# Redesigning a nanobody against a Mobilicoccus YCII-related domain-containing protein

The target is the YCII-related domain-containing protein from Mobilicoccus, and the binder is a nanobody. Residues are numbered sequentially along each chain as shown.

Target sequence: MAFYVVTYHYRADPRIDEVRPRHREFLATLVERGVLRASGPLVGVEKPAAVLVCEAESAEAVETALADDPFRTEGILERSEITEWNPVIGVFAS

Starting nanobody sequence: QVQLQESGGGLVQAGESLRLSCAASGGLKHILILGWFRQAPGKEREFVASINTRTGRTYAMDFVKGRFTISRDNSKNTLYLQMNSLKPEDTAVYYCAAGYAAGLSTREDDYDYWGQGTQVTVSS

The two are predicted to dock like this:
């Protein structure tokens, strides 16, 4: 098990607000499964983006868990990145 | 997928009390925050109070402190706003809202579903 920081980069797509409730409902199922530990949009940035903190066996497990995210399946994401993260200090450091 | 319907608004005199209700239905399983917002004539909609559906923790803005109380019933499908010591400046349309946010969020953008609103009018 390891932590992963996922960054979503959004297209300038007018459908974002319509899809967001389904996206957030989907993420809530990942919280229930213990895969998603934190998520939220970046505030005050020039281009819309969000960060997800995931806990999984591998980066591939994270990618599989996020595959059905409505933001992916509806083509809202311009790109995304997955980076392994070591939470040395704070609520995830235990 | 979530439907919210407010009720209990009306005309009251200053100093009186009123209780608003919000009936929630649909896919409520993962809803983590319920809240009340209000919009006075000619003003922006503003946060009033919220409750976390898992912990029961509440938060209310200072302008209603000690006067308004947010609560839920044991069924967890009805949200209330008890409004005591009402003032003319409390006159507004009151909205129920629900979201997937995990905190006591005061931001409109963190609420994913909204009711139609109920009018509260406080005469002097």
């Amino acid at each position: 098990m390891a932590f992963y920081v996922v960054t979503y980069h959004y297209r300038a797509d007018p459908r974002i607000d319509e899809v967001r409730p389904r996206h957030r409902e989907f993420l809530a199922t990942l919280v229930e499964r213990g895969v998603l530990r934190a998520s939220g949009p970046l505030v005050g940035v020039e281009k819309p983006a969000a960060v997800l903190v995931c806990e999984a066996e591998s980066a591939e497990a994270v990618e599989t868990a996020l595959a059905d995210d409505p933001f992916r399946t509806e083509g809202i994401l311009e790109r995304s990145e997955i980076t392994e993260w070591n939470p040395v200090i704070g609520v995830f450091a235990s | 997928q979530v439907q919210l319907q407010e009720s209990g608004g009306g005309l009251v005199q200053a100093g009186e009390s009123l209780r608003l209700s919000c009936a929630a239905s649909g896919g409520l399983k993962h809803i983590l925050i319920l809240g009340w917002f209000r919009q006075a004539p000619g003003k922006e909609r503003e946060f009033v109070a919220s409750i976390n559906t898992r912990t029961g923790r509440t938060y209310a803005m200072d302008f209603v402190k000690g006067r308004f109380t947010i609560s839920r019933d044991n069924s967890k499908n009805t949200l209330y706003l008890q409004m005591n010591s009402l003032k003319p400046e409390d006159t507004a349309v009151y909205y129920c809202a629900a979201g997937y946010a995990a905190g006591l969020s005061t931001r409109e953008d963190d609420y994913d579903y909204w009711g139609q609103g109920t009018q509260v009018t406080v005469s002097s």

Structures and binding outcomes alike were computed, and no experiment has tested them.

## p.Gly27Asp, p.Asp109Glu and p.Asp112Glu

Each variant was built on the reference, the best design so far, which at first was the starting nanobody. This one changed three binder residues. Gly27, in CDR1, had no steady contact with the target. In CDR3, Asp109 made a backbone hydrogen bond to the target's Arg24, while Asp112 packed against Pro21 and formed a salt bridge with Arg24.

Carrying p.Gly27Asp, p.Asp109Glu and p.Asp112Glu, the nanobody was probably a much weaker binder than the reference, which stayed as it was. The model did not place the variant reliably, so its new contacts are unknown. Glutamate keeps aspartate's charge but is longer, and that extra length may have suited the site around Arg24 poorly. The three changes cannot be separated.

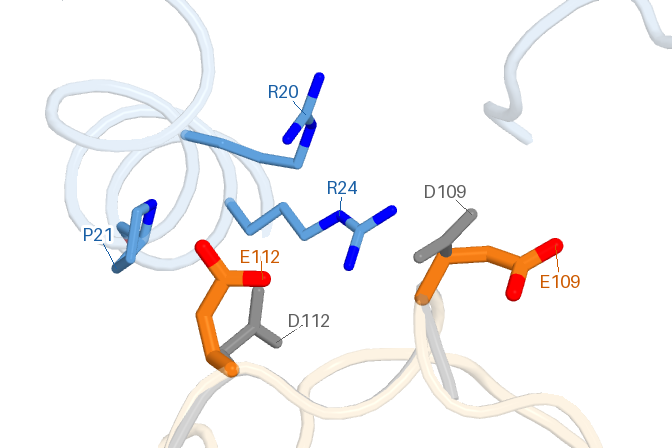
Close-up of p.Asp109Glu and p.Asp112Glu near target residues Arg20, Pro21 and Arg24, with the old side chains in gray, the new ones in orange, the target in blue, and the variant laid onto the earlier design's pose. Only one of the repeated predictions is pictured each time, with dashes for its possible hydrogen bonds; the text counts only contacts that most of the models share.

## p.Thr106Pro and p.Asp109Phe

Both changes fell in CDR3. Thr106 had no steady contact with the target, and Asp109 offered Arg24 its backbone hydrogen bond.

Swapping in p.Thr106Pro and p.Asp109Phe was predicted to leave a stronger binder of the target, and both changes were carried into the reference. Phe109 kept the backbone bond to Arg24 and added packing against the target's Arg20 and Pro41. The binder's Asp112 now also packed against Arg24. The broad aromatic ring probably helped by covering surface that aspartate had left open. Pro106 touched nothing on the target, so its share is unresolved.

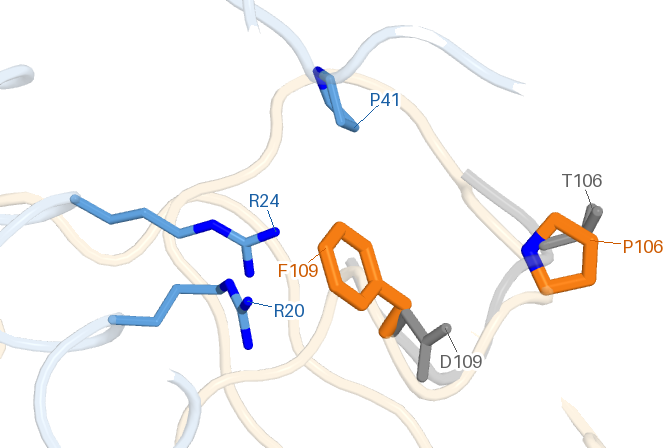
Close-up of p.Thr106Pro and p.Asp109Phe near target residues Arg20, Arg24 and Pro41.

## p.His30Tyr

His30, in CDR1, packed against the target's Ala28 and hydrogen-bonded to Glu32. This variant replaced it with tyrosine and changed nothing else.

Binding to the target under p.His30Tyr was predicted to be improved, and Tyr30 entered the reference. It kept the contacts with Ala28 and Glu32, including the hydrogen bond, and spread its packing to Thr29 and Glu32. The larger aromatic ring likely accounts for the gain.

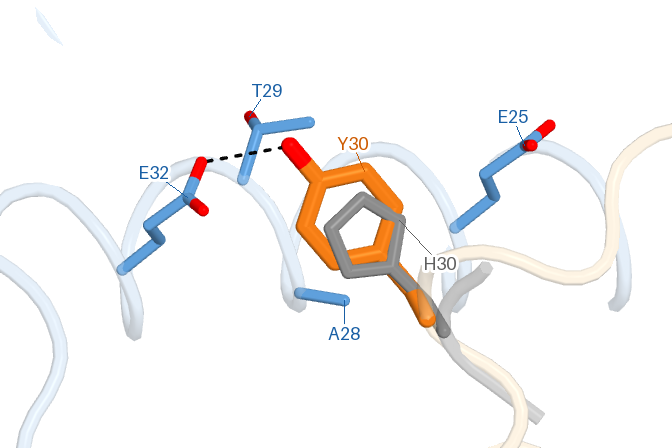
Close-up of p.His30Tyr near target residues Glu25, Ala28, Thr29 and Glu32.

## p.Lys29Arg, p.Phe109Glu and p.Asp112Val

In CDR1, Lys29 formed a salt bridge with the target's Glu32. In CDR3, Phe109 packed against Arg20 and Pro41 and kept its backbone bond to Arg24, while Asp112 packed against Pro21 and Arg24 and held its salt bridge with Arg24.

Carrying p.Lys29Arg, p.Phe109Glu and p.Asp112Val, the nanobody was probably a much weaker binder than the reference, which did not change. No reliable arrangement of the new side chains emerged. Valine has no charge to offer Arg24, and glutamate has no aromatic ring, so either loss could have contributed. Arginine keeps lysine's positive charge, but its effect cannot be isolated here.

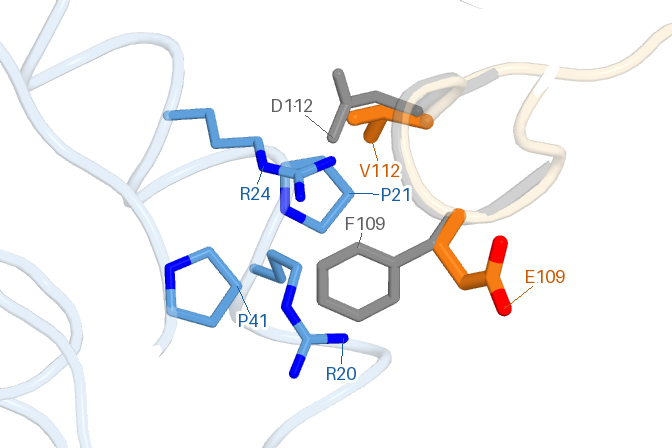
Close-up of p.Phe109Glu and p.Asp112Val near target residues Arg20, Pro21, Arg24 and Pro41, with the variant laid onto the earlier design's pose.

## p.Tyr30Gln and p.Tyr100Arg

This variant replaced two tyrosines. Tyr30 packed against the target's Ala28, Thr29 and Glu32 and hydrogen-bonded to Glu32. Tyr100, in CDR3, packed against Pro21, Arg24 and Glu25.

Swapping in p.Tyr30Gln and p.Tyr100Arg was predicted to leave a much weaker binder of the target, so the reference kept both tyrosines. The variant's contacts could not be modelled with confidence. Both changes removed an aromatic ring, and Arg100 would also bring positive charge near Arg24, which may have been unfavorable. The two effects remain entangled.

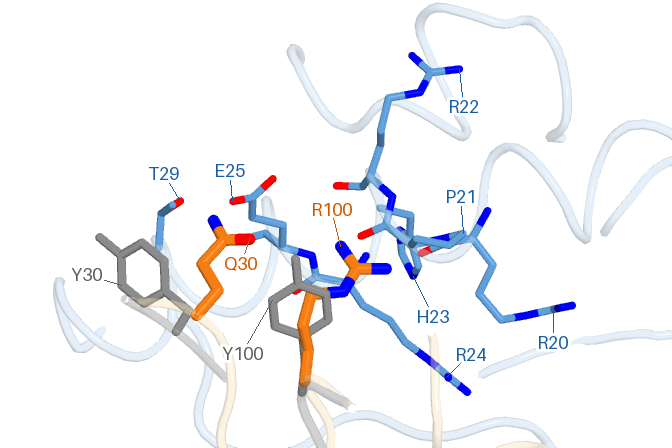
Close-up of p.Tyr30Gln and p.Tyr100Arg near target residues Pro21, Arg24, Glu25 and Thr29, with the variant laid onto the earlier design's pose.

## p.Lys29Val and p.Tyr113Phe

Lys29 supplied the salt bridge to the target's Glu32. Tyr113, near the end of CDR3, packed against Pro21.

Binding to the target under p.Lys29Val and p.Tyr113Phe was predicted to be severely impaired, and neither change was kept. Val29 made no steady contact with the target, whereas Phe113 still packed against Pro21. Loss of the charge pairing with Glu32 is the likelier cause, though the missing tyrosine hydroxyl cannot be ruled out.

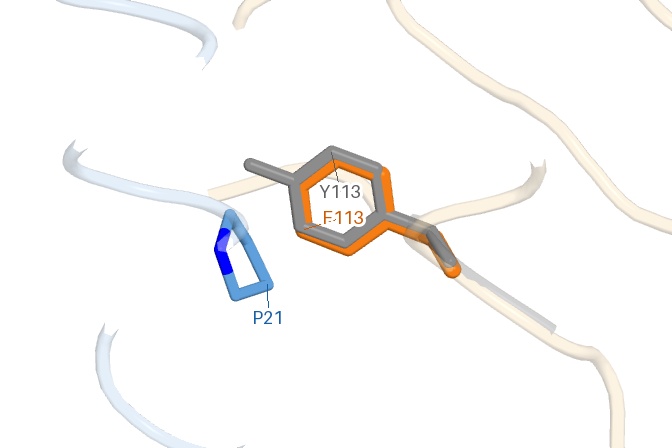
Close-up of p.Tyr113Phe near target residue Pro21.

## p.Asp112Phe

This change stood alone. Asp112 packed against the target's Pro21 and Arg24 and formed the salt bridge with Arg24.

Carrying p.Asp112Phe, the nanobody was probably a much weaker binder than the reference, which retained Asp112. The new ring had no dependable modelled position. Phenylalanine is neutral and bulky, so it could not replace aspartate's charge pairing with Arg24, the most plausible reason for the drop.

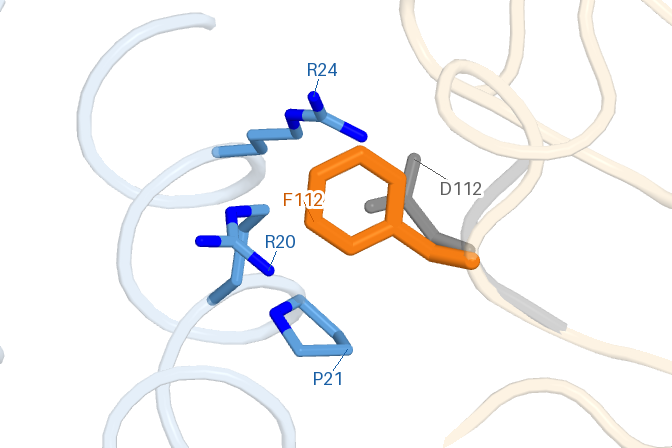
Close-up of p.Asp112Phe near target residues Arg20, Pro21 and Arg24, with the variant laid onto the earlier design's pose.

## p.Tyr30Phe, p.Leu32Ala and p.Ala102Met

Tyr30 packed against the target's Ala28, Thr29 and Glu32 and hydrogen-bonded to Glu32. Leu32, also in CDR1, and Ala102, in CDR3, had no steady contact with the target.

Swapping in p.Tyr30Phe, p.Leu32Ala and p.Ala102Met was predicted to leave a stronger binder of the target, and all three changes joined the reference. Phe30 kept the packing but lost the hydrogen bond. Ala32 still touched nothing on the target, while Met102 now packed against Val31. That new hydrophobic contact may have helped, but the combination does not show which change mattered.

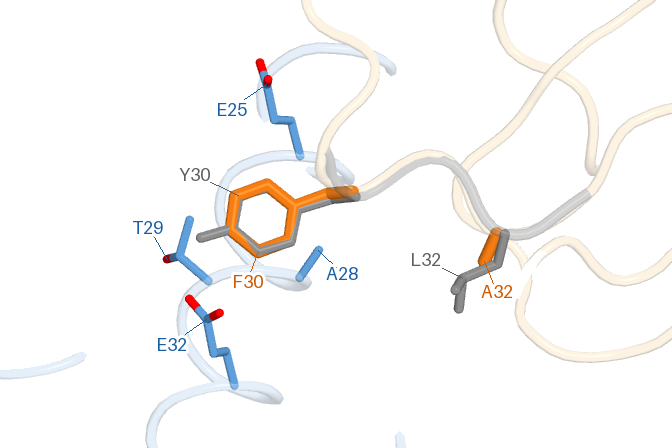
Close-up of p.Tyr30Phe and p.Leu32Ala near target residues Glu25, Ala28, Thr29 and Glu32.

## p.Phe109Glu and p.Asp110Gly

In the updated reference, Phe109 packed against the target's Arg20 and made its backbone bond to Arg24. Its neighbor Asp110 had only marginal contact with Arg24.

Binding to the target under p.Phe109Glu and p.Asp110Gly was predicted to be severely impaired, and the reference stood. Glu109 kept the backbone bond but lost the packing on Arg20. Gly110 still only grazed Arg24, and Met102 no longer packed against Val31. The lost aromatic surface at position 109 probably contributed, although Gly110 may have played a part.

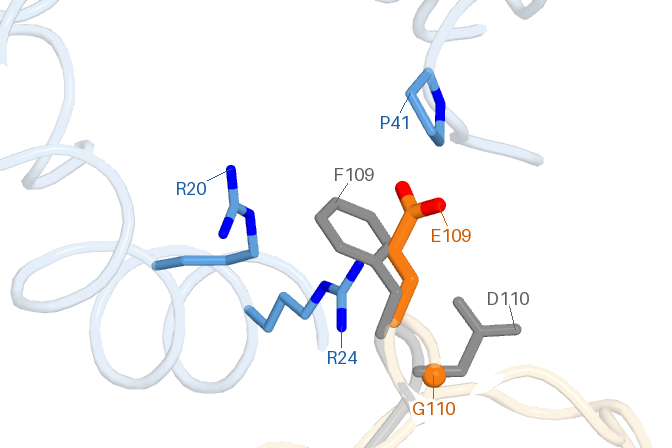
Close-up of p.Phe109Glu and p.Asp110Gly near target residues Arg20, Arg24 and Pro41.

## p.Met102Ile and p.Asp112Trp

Met102 packed against the target's Val31. Asp112 packed against Pro21 and formed its salt bridge with Arg24.

Carrying p.Met102Ile and p.Asp112Trp, the nanobody was probably a much weaker binder than the reference, which was left unchanged. The model could not settle the variant's contacts. Tryptophan, like phenylalanine, lacks the negative charge that paired with Arg24, a likely source of trouble. Isoleucine's effect is hidden by the pairing.

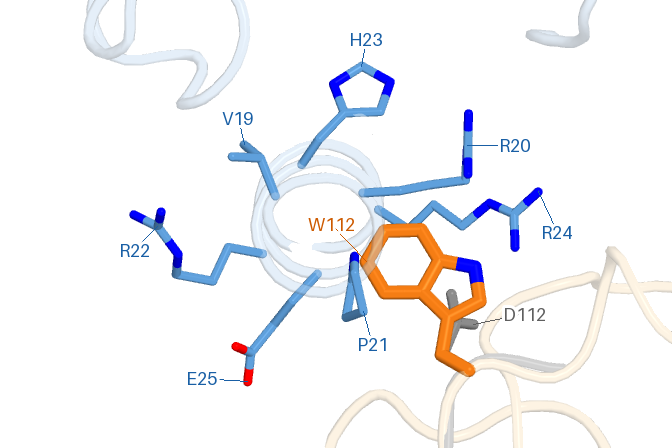
Close-up of p.Asp112Trp near target residues Arg20, Pro21, Arg24 and Glu25, with the variant laid onto the earlier design's pose.

## p.Tyr113Leu

Tyr113 packed against the target's Pro21, and here it alone was replaced.

Swapping in p.Tyr113Leu was predicted to leave a much weaker binder of the target, so Tyr113 remained in the reference. Leucine's contacts were not resolved with confidence. It is hydrophobic but has neither an aromatic ring nor a hydroxyl, and Pro21 was probably covered less well without them.

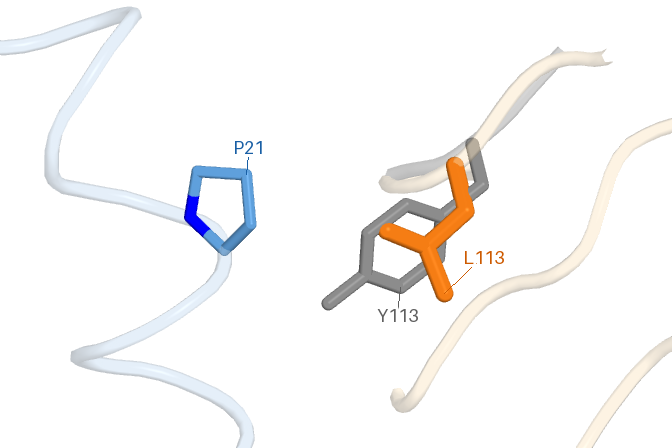
Close-up of p.Tyr113Leu near target residue Pro21.

## p.Phe30Tyr

This single change restored an earlier residue. Phe30 packed against the target's Ala28, Thr29 and Glu32.

Binding to the target under p.Phe30Tyr was predicted to be severely impaired, and Phe30 stayed. Tyr30 kept all that packing and regained the hydrogen bond to Glu32, while Asp112 also packed against Arg24. The contacts therefore do not explain the result. They do show that an added hydrogen bond need not mean stronger predicted binding.

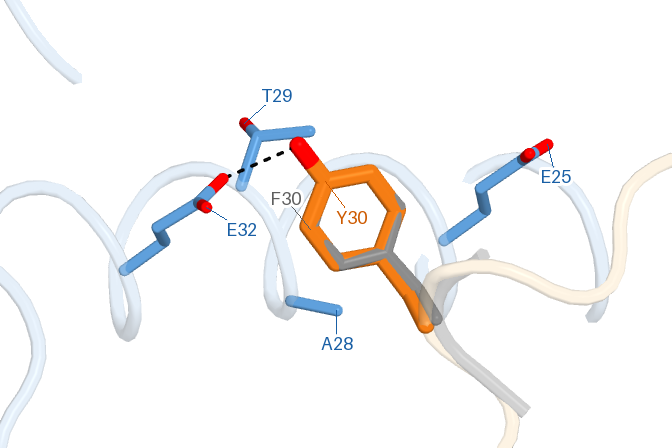
Close-up of p.Phe30Tyr near target residues Glu25, Ala28, Thr29 and Glu32.

## p.Ser105Val, p.Phe109Glu and p.Asp110Glu

All three changes were in CDR3. Ser105 had no steady contact with the target, Phe109 packed against Arg20 and bonded to Arg24 through its backbone, and Asp110 sat at the edge of Arg24.

Carrying p.Ser105Val, p.Phe109Glu and p.Asp110Glu, the nanobody was probably a much weaker binder than the reference, which held. The new contacts were too uncertain to interpret. Losing the aromatic ring at 109 is a reasonable suspect, but the other two changes could also have contributed.

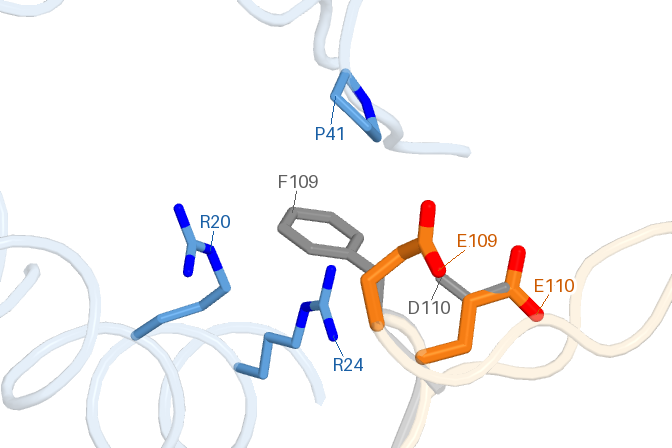
Close-up of p.Phe109Glu and p.Asp110Glu near target residues Arg20, Arg24 and Pro41.

## p.Phe30His, p.Phe109Glu and p.Asp110Glu

Phe30 packed against the target's Ala28, Thr29 and Glu32. Phe109 covered Arg20 and made the backbone bond to Arg24, which Asp110 only grazed.

Swapping in p.Phe30His, p.Phe109Glu and p.Asp110Glu was predicted to leave a much weaker binder of the target, and none of the changes was carried forward. His30 packed against Ala28 alone. Glu109 kept its backbone bond but not the packing on Arg20, and Glu110 remained marginal. Reduced aromatic packing in both loops probably explains much of the loss, without showing which loop mattered more.

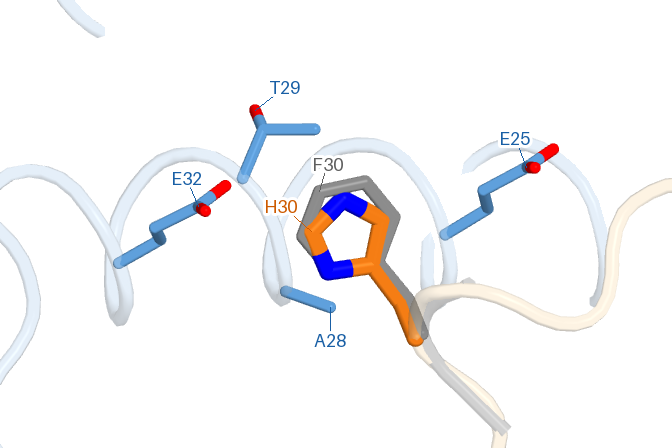
Close-up of p.Phe30His near target residues Glu25, Ala28, Thr29 and Glu32.

## p.Tyr100Gly

Tyr100 packed against the target's Pro21, Arg24 and Glu25. Glycine replaced it, with no other change.

Binding to the target under p.Tyr100Gly was predicted to be severely impaired, and the reference kept Tyr100. The model gave no trustworthy contacts for the variant. Glycine has no side chain with which to cover those three target residues, which likely accounts for the drop.

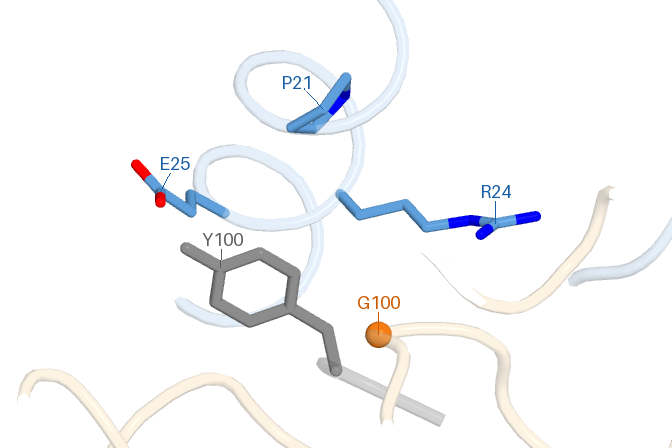
Close-up of p.Tyr100Gly near target residues Pro21, Arg24 and Glu25.

## p.Tyr113Asp

Tyr113, packed against the target's Pro21, was again the only residue changed.

Carrying p.Tyr113Asp, the nanobody was probably a much weaker binder than the reference, which kept its tyrosine. The position of Asp113 was not predicted reliably. A small, charged side chain is a poor substitute for an aromatic ring against proline, so lost packing is the likely reason.

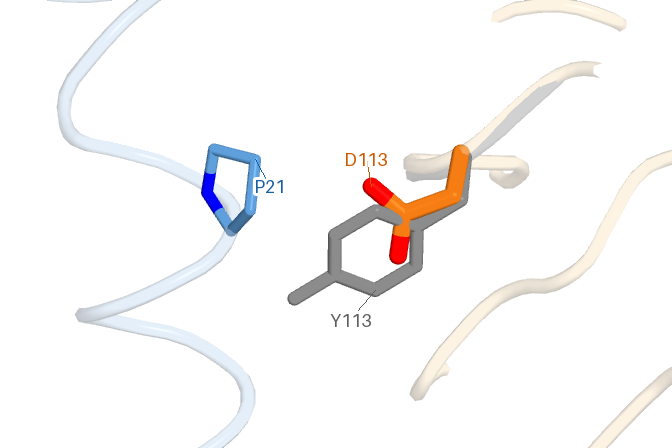
Close-up of p.Tyr113Asp near target residue Pro21, with the variant laid onto the earlier design's pose.

## p.Gly27Asn and p.Asp112Ser

Gly27 made only slight contact with the target's Glu25. Asp112 packed against Pro21 and formed the salt bridge with Arg24.

Swapping in p.Gly27Asn and p.Asp112Ser was predicted to leave a much weaker binder of the target, and the reference was retained. Asn27 gained a hydrogen bond to Glu25. Ser112 still packed against Pro21 but had only a hydrogen bond to Arg24. Elsewhere, Tyr100 lost its packing on Pro21, and Met102 lost Val31. Replacing a charge pair with a neutral hydrogen bond probably hurt, though Asn27 may also have contributed.

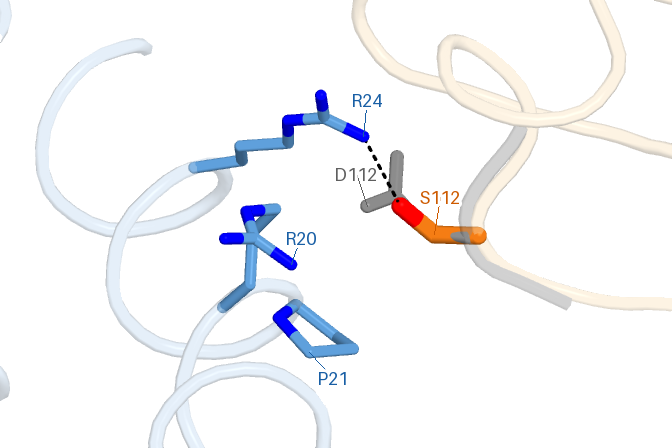
Close-up of p.Asp112Ser near target residues Arg20, Pro21 and Arg24.

## p.Phe30His, p.Met102Ala and p.Phe109Glu

Phe30 packed against the target's Ala28, Thr29 and Glu32, and Met102 against Val31. Phe109 packed against Arg20 and made the backbone bond to Arg24.

Binding to the target under p.Phe30His, p.Met102Ala and p.Phe109Glu was predicted to be severely impaired, and the reference did not change. No dependable contacts could be assigned. All three changes removed hydrophobic surface, a plausible shared cause that cannot be divided among them.

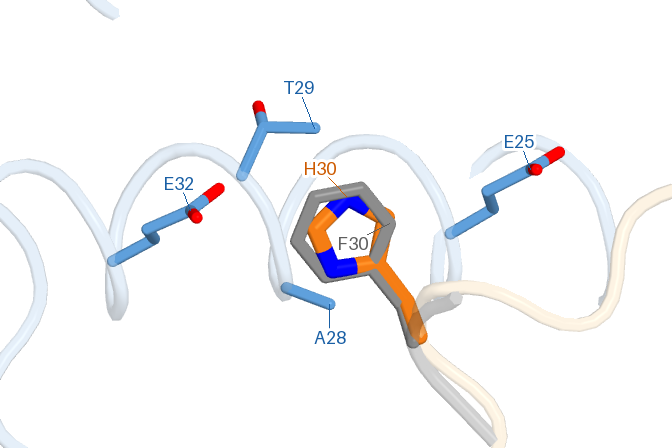
Close-up of p.Phe30His near target residues Glu25, Ala28, Thr29 and Glu32.

## The best design

The best design was the reference that came from p.Tyr30Phe, p.Leu32Ala and p.Ala102Met. Relative to the starting nanobody it carries p.His30Phe, p.Leu32Ala, p.Ala102Met, p.Thr106Pro and p.Asp109Phe, and it was predicted to bind far more strongly.

Final nanobody sequence: QVQLQESGGGLVQAGESLRLSCAASGGLKFIAILGWFRQAPGKEREFVASINTRTGRTYAMDFVKGRFTISRDNSKNTLYLQMNSLKPEDTAVYYCAAGYAMGLSPREFDYDYWGQGTQVTVSS

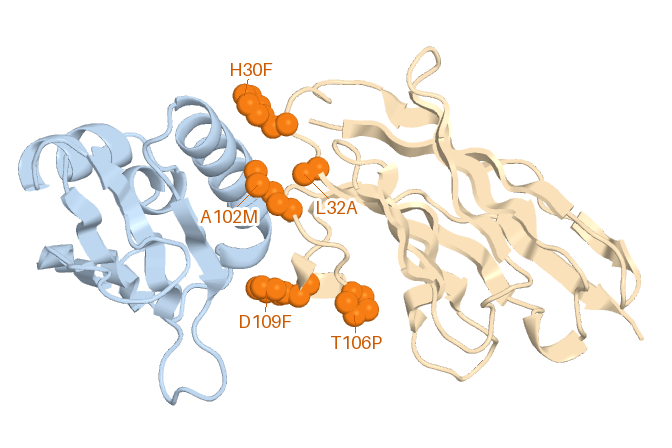
The whole final complex, with the target in pale blue, the binder in pale orange, and the side chains that differ from the start as orange spheres.

## What this target wants from a binder

The predictions favored a binder that lays aromatic side chains along the target's helical surface and places charges opposite Arg24 and Glu32.

Position 112 favored aspartate, which pairs with Arg24 beside Pro21. Phenylalanine alone was much worse, and valine, tryptophan, serine and glutamate all fared badly in combinations. Negative charge seems important, but the glutamate result hints that it may not be enough. At position 29, lysine pairs with Glu32. Valine and arginine both appeared in much weaker variants, but never alone, so the case for lysine is suggestive.

Tyrosine was favored at positions 100 and 113. Glycine at 100, and leucine or aspartate at 113, were each much worse on their own. Phenylalanine at 113 was tested only alongside the loss of Lys29, so the need for the hydroxyl is open.

Position 30 favored an aromatic ring over Ala28, Thr29 and Glu32. Tyrosine improved on histidine early on, yet phenylalanine was strongly preferred in the later design, for reasons the contacts do not reveal. Position 109 appeared to favor phenylalanine against Arg20, with its backbone bonded to Arg24. Glutamate there accompanied a large predicted loss every time, though always with other changes. Methionine at 102 offers a hydrophobic contact with Val31, but its separate value was never isolated.

The predictions therefore advise against giving up the charge at 112 or the aromatic rings at 30, 100 and 113, and urge caution about placing glutamate at 109. They also warn against judging a change by its contacts alone, since one that gained a hydrogen bond was still predicted to bind much more weakly.